Researcher: A tryptophan on a loop stands out at this site, which also takes in a helix and several largely hydrophobic strands. The target is an SDR family oxidoreductase from Actinomycetes.

Its sequence is: MTILVTGSRGKVGSALVTLLHRQGLRVRAGSASPGDLTFPADVETVRCALDDPSTFPAALDSVTSVFLYAEPSHTDAFVAQAHAAGVGHIVLLSSSAVMSSDAADNPIAASHLLAEQALAAGPVEATVLRPERSRATPSSGRVRCARPAPWTCRTRRATATRSMRTTSRGWRRQCSPGRDHAAAPTI

The starting minibinder, 69 residues long, is: SAERMERMLREFRREFFAGAGGGDEILEAVADFRIILEFTPIVNPPTPEEVPAYNRIFDLLEEARRAAQ

How do they meet?

Modeller: The binder's second helix lays I35, I36, F39 and I42 across a nonpolar surface that includes target L16, F67, V91 and L93. Its acidic residues pair with target K11, R133 and R135. The first helix runs past target L19 and R22, and the third reaches that tryptophan, W151. Every structure and outcome here comes from computation, and none reflects a measured affinity.

Researcher: What does V43Y do, at the end of the second helix?

Modeller: The modelled interface deteriorates sharply. Valine rests against target I3. Tyrosine keeps that contact, reaches M1 and hydrogen-bonds to S65, but the binder shifts, separating its R4 from target Q23 and its I42 from target T127. The ring may be too bulky to fit without displacing its neighbours. The starting design remains the running best.

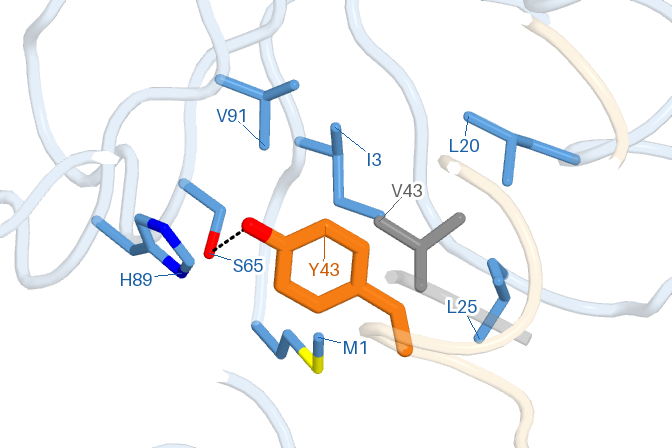
V43Y near target M1, I3 and S65, with the old side chain gray, the new one orange and target residues blue. The close-ups each come from a single predicted structure, whose polar contacts are dashed; a bond that most other predictions lack is treated as absent in the text.

Researcher: And V51I, in the third helix?

Modeller: That leaves the modelled interface about the same. Valine only grazes target W151, and the slightly larger isoleucine finds no lasting partner as the pose moves. The change is not kept.

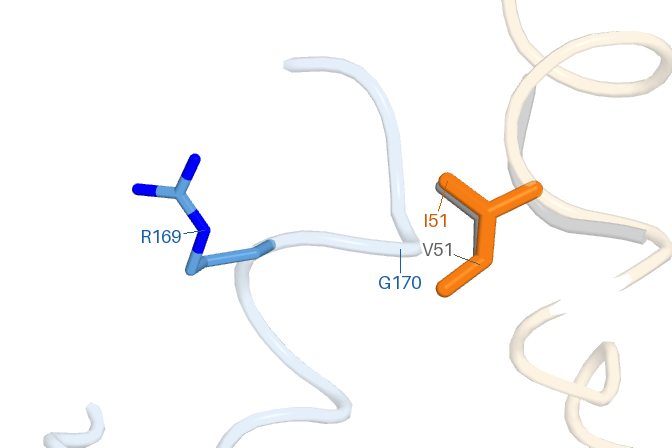
V51I near target R169 and G170, with the old binder overlaid on the new pose.

Researcher: How about D24E with I42D, at opposite ends of the second helix?

Modeller: With this pair the modelled interface deteriorates, so neither is kept. Binder D24 forms a salt bridge with target R135, whereas glutamate merely brushes S134. Binder I42 covers target H89, V91 and T127, and aspartate trades that packing for a salt bridge to R162. The new charge pair apparently cannot make up for the losses, though either change could be responsible.

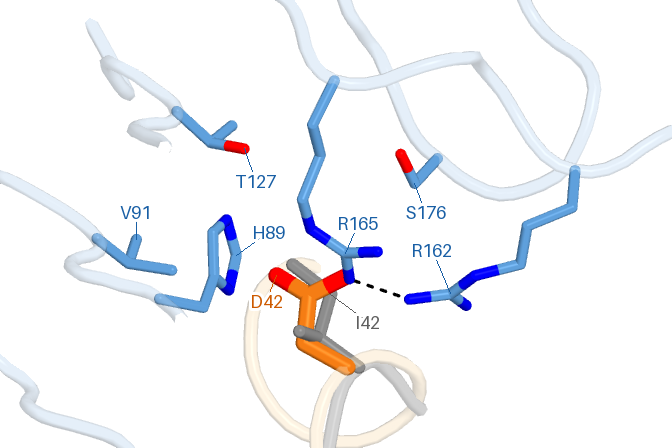
I42D with target H89, V91, T127 and R162, the old binder superimposed on the new pose.

Researcher: What about A31E and I42H in the same helix?

Modeller: The modelled interface holds roughly level. Binder A31 lies against target R133, while glutamate hydrogen-bonds to the backbone of E132. Histidine preserves isoleucine's target contacts, adding W171 and a hydrogen bond to H89. Meanwhile, binder D24 and L27 lose target R135, so gains and losses may cancel. The running best stays.

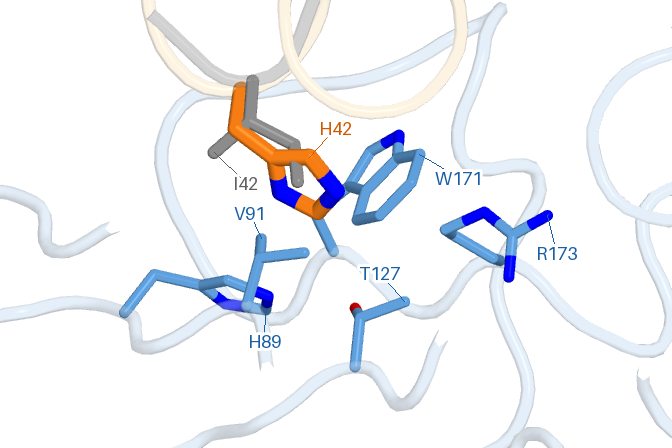
I42H with target H89, V91, T127 and W171, the old binder overlaid on the new pose.

Researcher: What happens with D32L, midway along that helix?

Modeller: The modelled interface deteriorates, and the change is dropped. Aspartate touches target V12 and forms salt bridges with K11 and R133. Leucine meets V12 and A15 but cannot pair with a charge. Although binder E28 picks up target K11, the result suggests that these basic residues favor an acid at binder position 32.

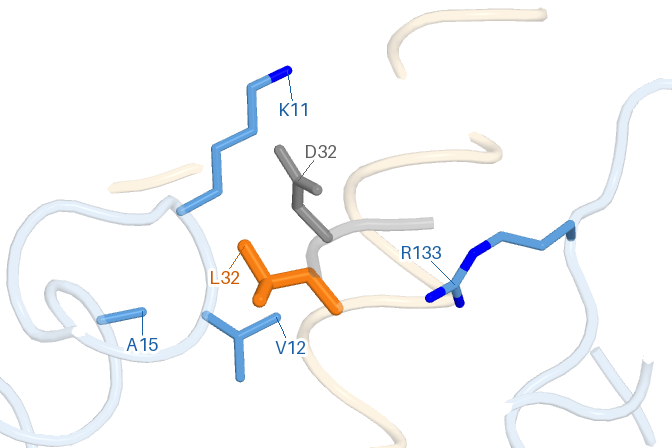
D32L among target K11, V12, A15 and R133.

Researcher: Suppose E11T in the first helix accompanies F39L in the second?

Modeller: Then the modelled interface deteriorates greatly, and both are discarded. Threonine gives up glutamate's salt bridge to target R22. Binder F39 nestles among target I3, L16, L20, V66, F67 and V91; leucine reaches L129 but loses I3, L20 and V66. An underfilled hydrophobic pocket is a plausible cause, but this design cannot separate the two changes.

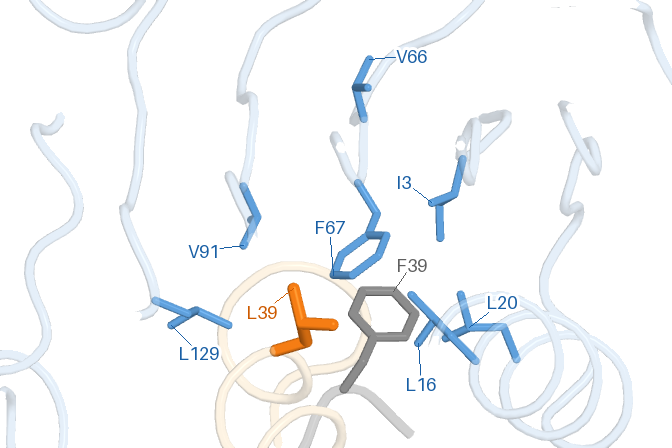
F39L with target I3, L16, L20, V66, F67, V91 and L129.

Researcher: How does I35M in the second helix fare with E62S in the third?

Modeller: The modelled interface deteriorates here too. Binder I35 contacts target V12, F67, L93 and P131. Methionine lets go of V12 and F67 while gaining L129, so a long, flexible chain may fit less snugly than a branched one. Binder position 62 has no stable contact either way, though an indirect effect remains possible. Neither change carries forward.

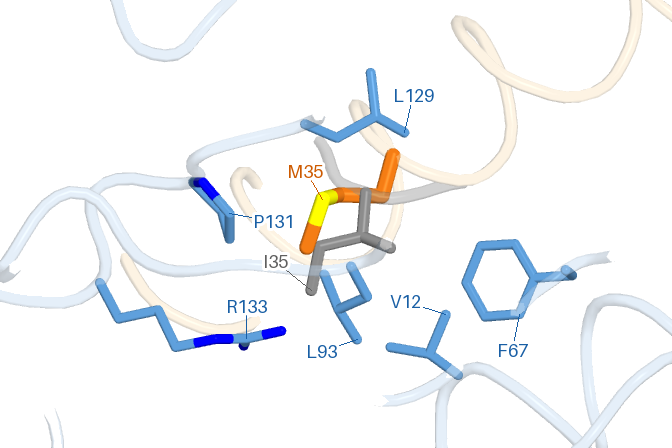
I35M beside target V12, F67, L93, L129 and P131.

Researcher: And the second-helix neighbours E38I and F39H?

Modeller: Together they make the modelled interface deteriorate severely. Beforehand, binder E38 leans on target L129 and W171, and binder F39 fills its pocket. Afterwards the binder cannot be placed reliably, so there are no new contacts to interpret. Burying polar histidine among nonpolar side chains could be costly, but that is only chemical inference. The starting design stands.

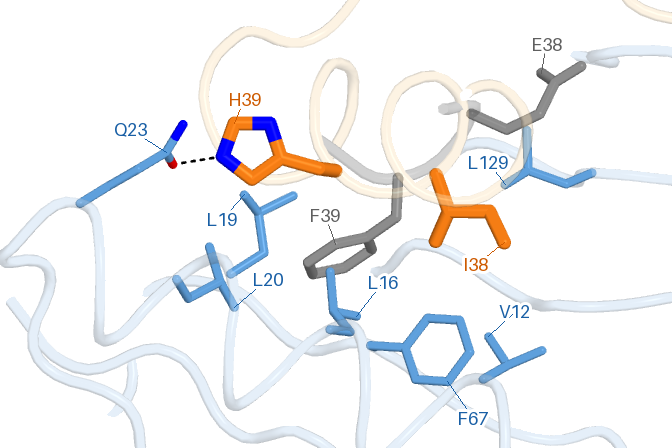
F39H and E38I with target L16, L19, L20, F67 and L129.

Researcher: What comes of D59N, in the third helix?

Modeller: The modelled interface is essentially unchanged. Neither aspartate nor its neutral counterpart engages the target consistently. The pose moves and binder D24 loses its salt bridge to target R135, with no evident overall cost. Aspartate stays.

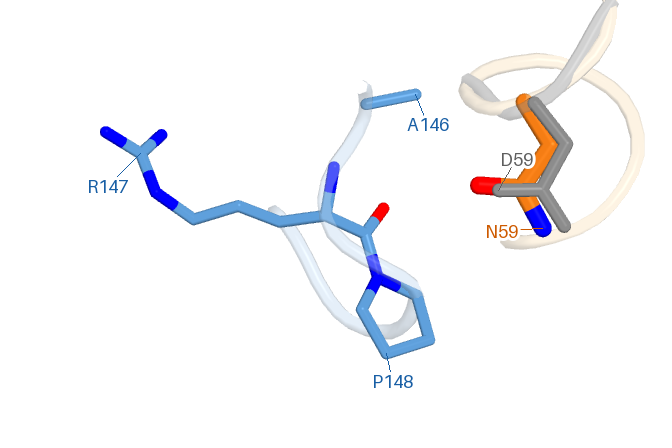
D59N near target A146, R147 and P148, with the old binder superimposed on the new pose.

Researcher: What does E11F do in the first helix?

Modeller: The modelled interface improves. Glutamate lies against target R22 and pairs with its charge. Phenylalanine still touches R22 and also spreads over A15, T18 and L19. Covering this face of the target helix with a broad nonpolar ring seems worth more than the salt bridge. The E11F design becomes the running best.

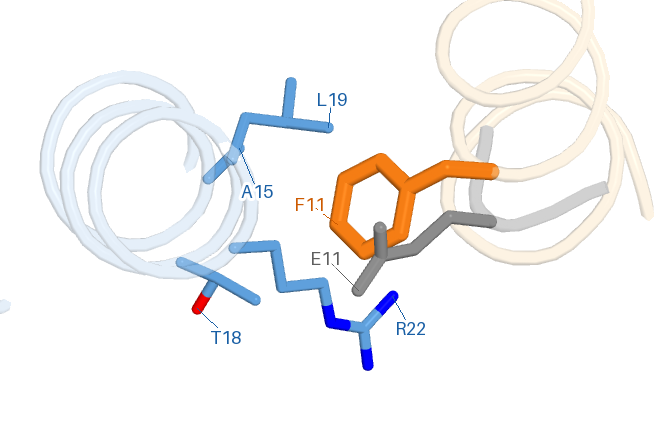
E11F against target A15, T18, L19 and R22.

Researcher: On that background, what about T40V in the second helix?

Modeller: It makes no appreciable difference to the modelled interface. Threonine and valine are similar in shape, and both only skim target L16, L20 and Q23. Binder R4 gains a hydrogen bond to target Q23, but the change is not retained.

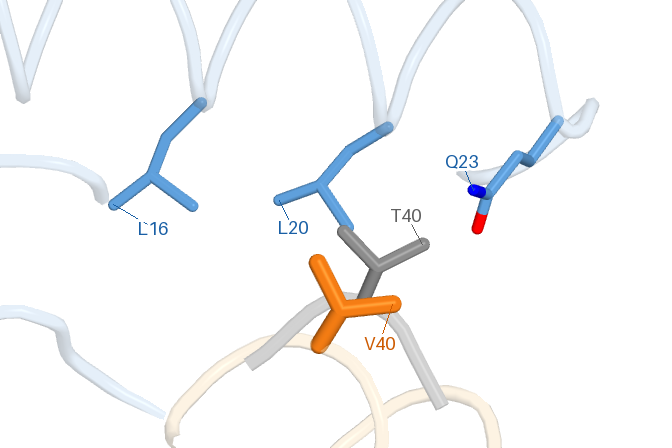
T40V near target L16, L20 and Q23.

Researcher: How do F11L and D32I, in the first and second helices, fare together?

Modeller: The modelled interface deteriorates steeply, so both are dropped. Of phenylalanine's target contacts, leucine keeps only L19. Isoleucine touches target K11 and V12 but cannot reproduce aspartate's charge pairing. Reduced coverage and lost charge both fit the earlier single changes, although their shares here are unknown.

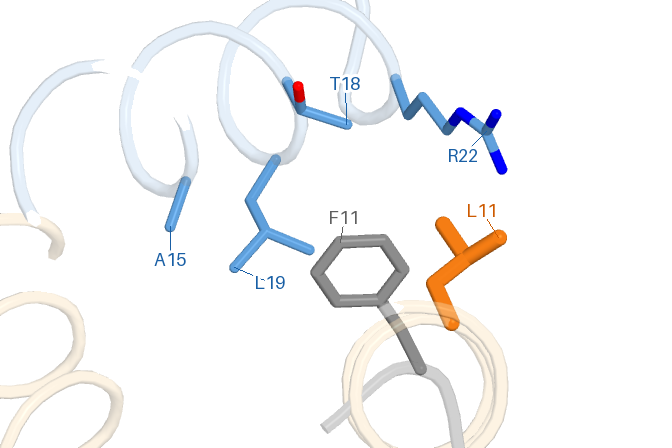
F11L beside target A15, T18, L19 and R22.

Researcher: And I35M with I36A, in the middle of the second helix?

Modeller: Again the modelled interface deteriorates by a large margin. Methionine loses target F67, as it does in the earlier design. Binder I36 touches target L16 and L19, whereas alanine touches A15 and L16. The binder shifts, and its D32 loses the salt bridge to target R133. The pair probably disturbs the central packing, and the E11F design remains the running best.

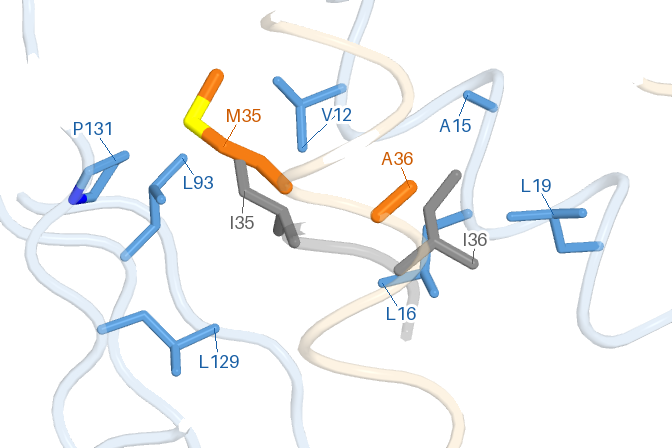
I35M and I36A with target V12, A15, L16, L19, L93 and P131.

Researcher: What follows from Y54L, in the third helix?

Modeller: With leucine there, the modelled interface improves. Binder Y54 touches target W151 in the starting design but has no persistent contact in the running best. Leucine settles against W151 as the pose adjusts, perhaps because a smaller nonpolar side chain fits more easily beside the indole ring. Y54L joins E11F in the running best.

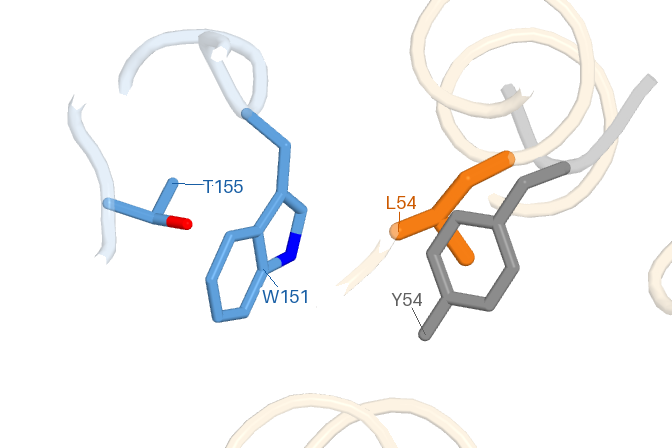
Y54L with target W151 and T155.

Researcher: What about E63R, further along that helix?

Modeller: The modelled interface stays much as it is. The pose shifts, but neither side chain holds on to the target, which may explain why reversing the charge matters so little. Glutamate is kept.

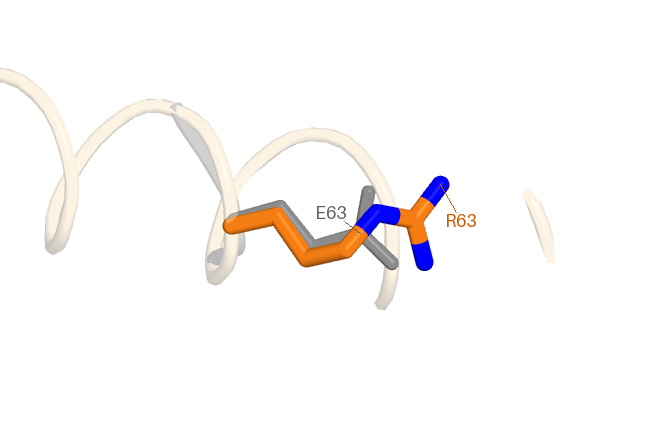
E63R with the old binder overlaid on the new pose and no target residue near enough to draw.

Researcher: And G23A, at the start of the second helix?

Modeller: Little changes in the modelled interface. Alanine generally favors helices more than glycine does, but both make only glancing contact with target R135. Binder T40 gains contact with target L20 without a clear benefit, and the running best keeps glycine.

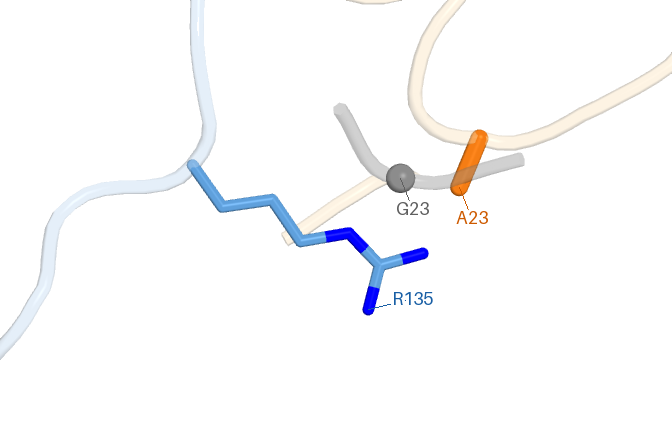
G23A beside target R135.

Researcher: How does I35V do alongside P41A, both in the second helix?

Modeller: The modelled interface improves, and both enter the running best. Valine retains target F67, L93 and P131 while giving up V12, which binder I36 now touches. Alanine contacts target W151 just as proline does. In the shifted pose, binder T40 gains target L20, while binder F11 loses target T18 and binder I42 loses target H89. Removing proline may relax the helix, and valine may help it settle, but neither change is tested alone.

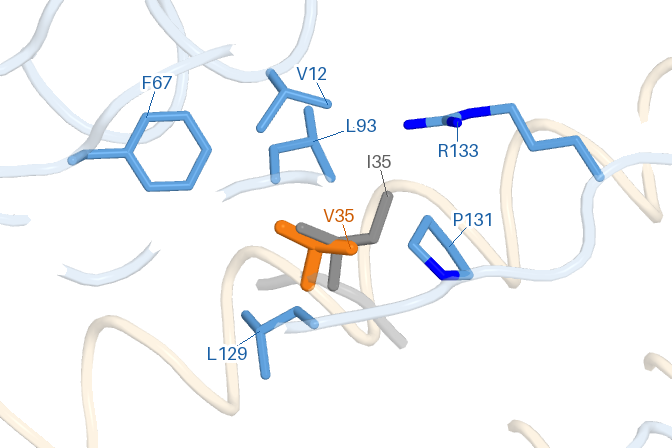
I35V among target V12, F67, L93 and P131.

Researcher: Which design is best overall?

Modeller: The one carrying E11F, I35V, P41A and Y54L. Its modelled interface improves greatly on the start and is predicted with confidence.

Its sequence is: SAERMERMLRFFRREFFAGAGGGDEILEAVADFRVILEFTAIVNPPTPEEVPALNRIFDLLEEARRAAQ

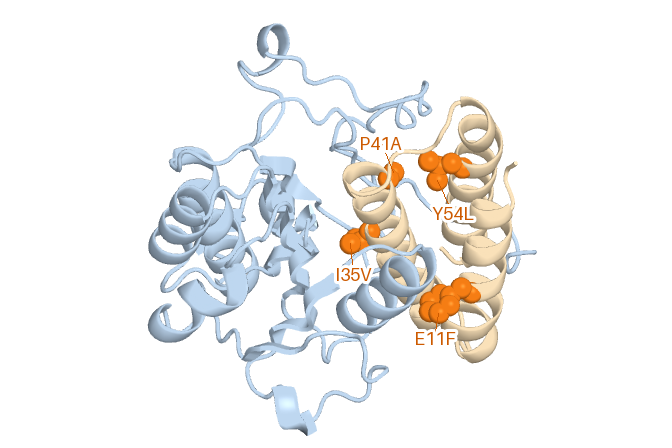
The whole final complex, with the target pale blue, the binder pale orange and side chains that differ from the start as orange spheres.

Researcher: So what does this target want from a binder?

Modeller: The predictions favor a closely fitted hydrophobic second helix. Binder F39 fills the pocket around target L16, F67 and V91, a branched residue at binder position 35 meets target F67 and L93, and binder I36 and I42 extend the packing. Evidence for these positions comes from paired changes, so the individual preferences are tentative.

Around that centre, they favor phenylalanine at binder position 11 over target A15 and L19, aspartate at 32 for target R133, and leucine at 54 against target W151. Binder A41, V51 and F58 also gather around that tryptophan in the best design.

They disfavor tyrosine at binder position 43 and a nonpolar replacement at 32. Designs with leucine or histidine at 39, methionine at 35, alanine at 36 or aspartate at 42 also fare worse, while single changes with little target contact, at 23, 40, 51, 59 and 63, make little difference. The predicted preference is for side chains sized to cover the nonpolar patches, with an acid kept at the site's basic edge.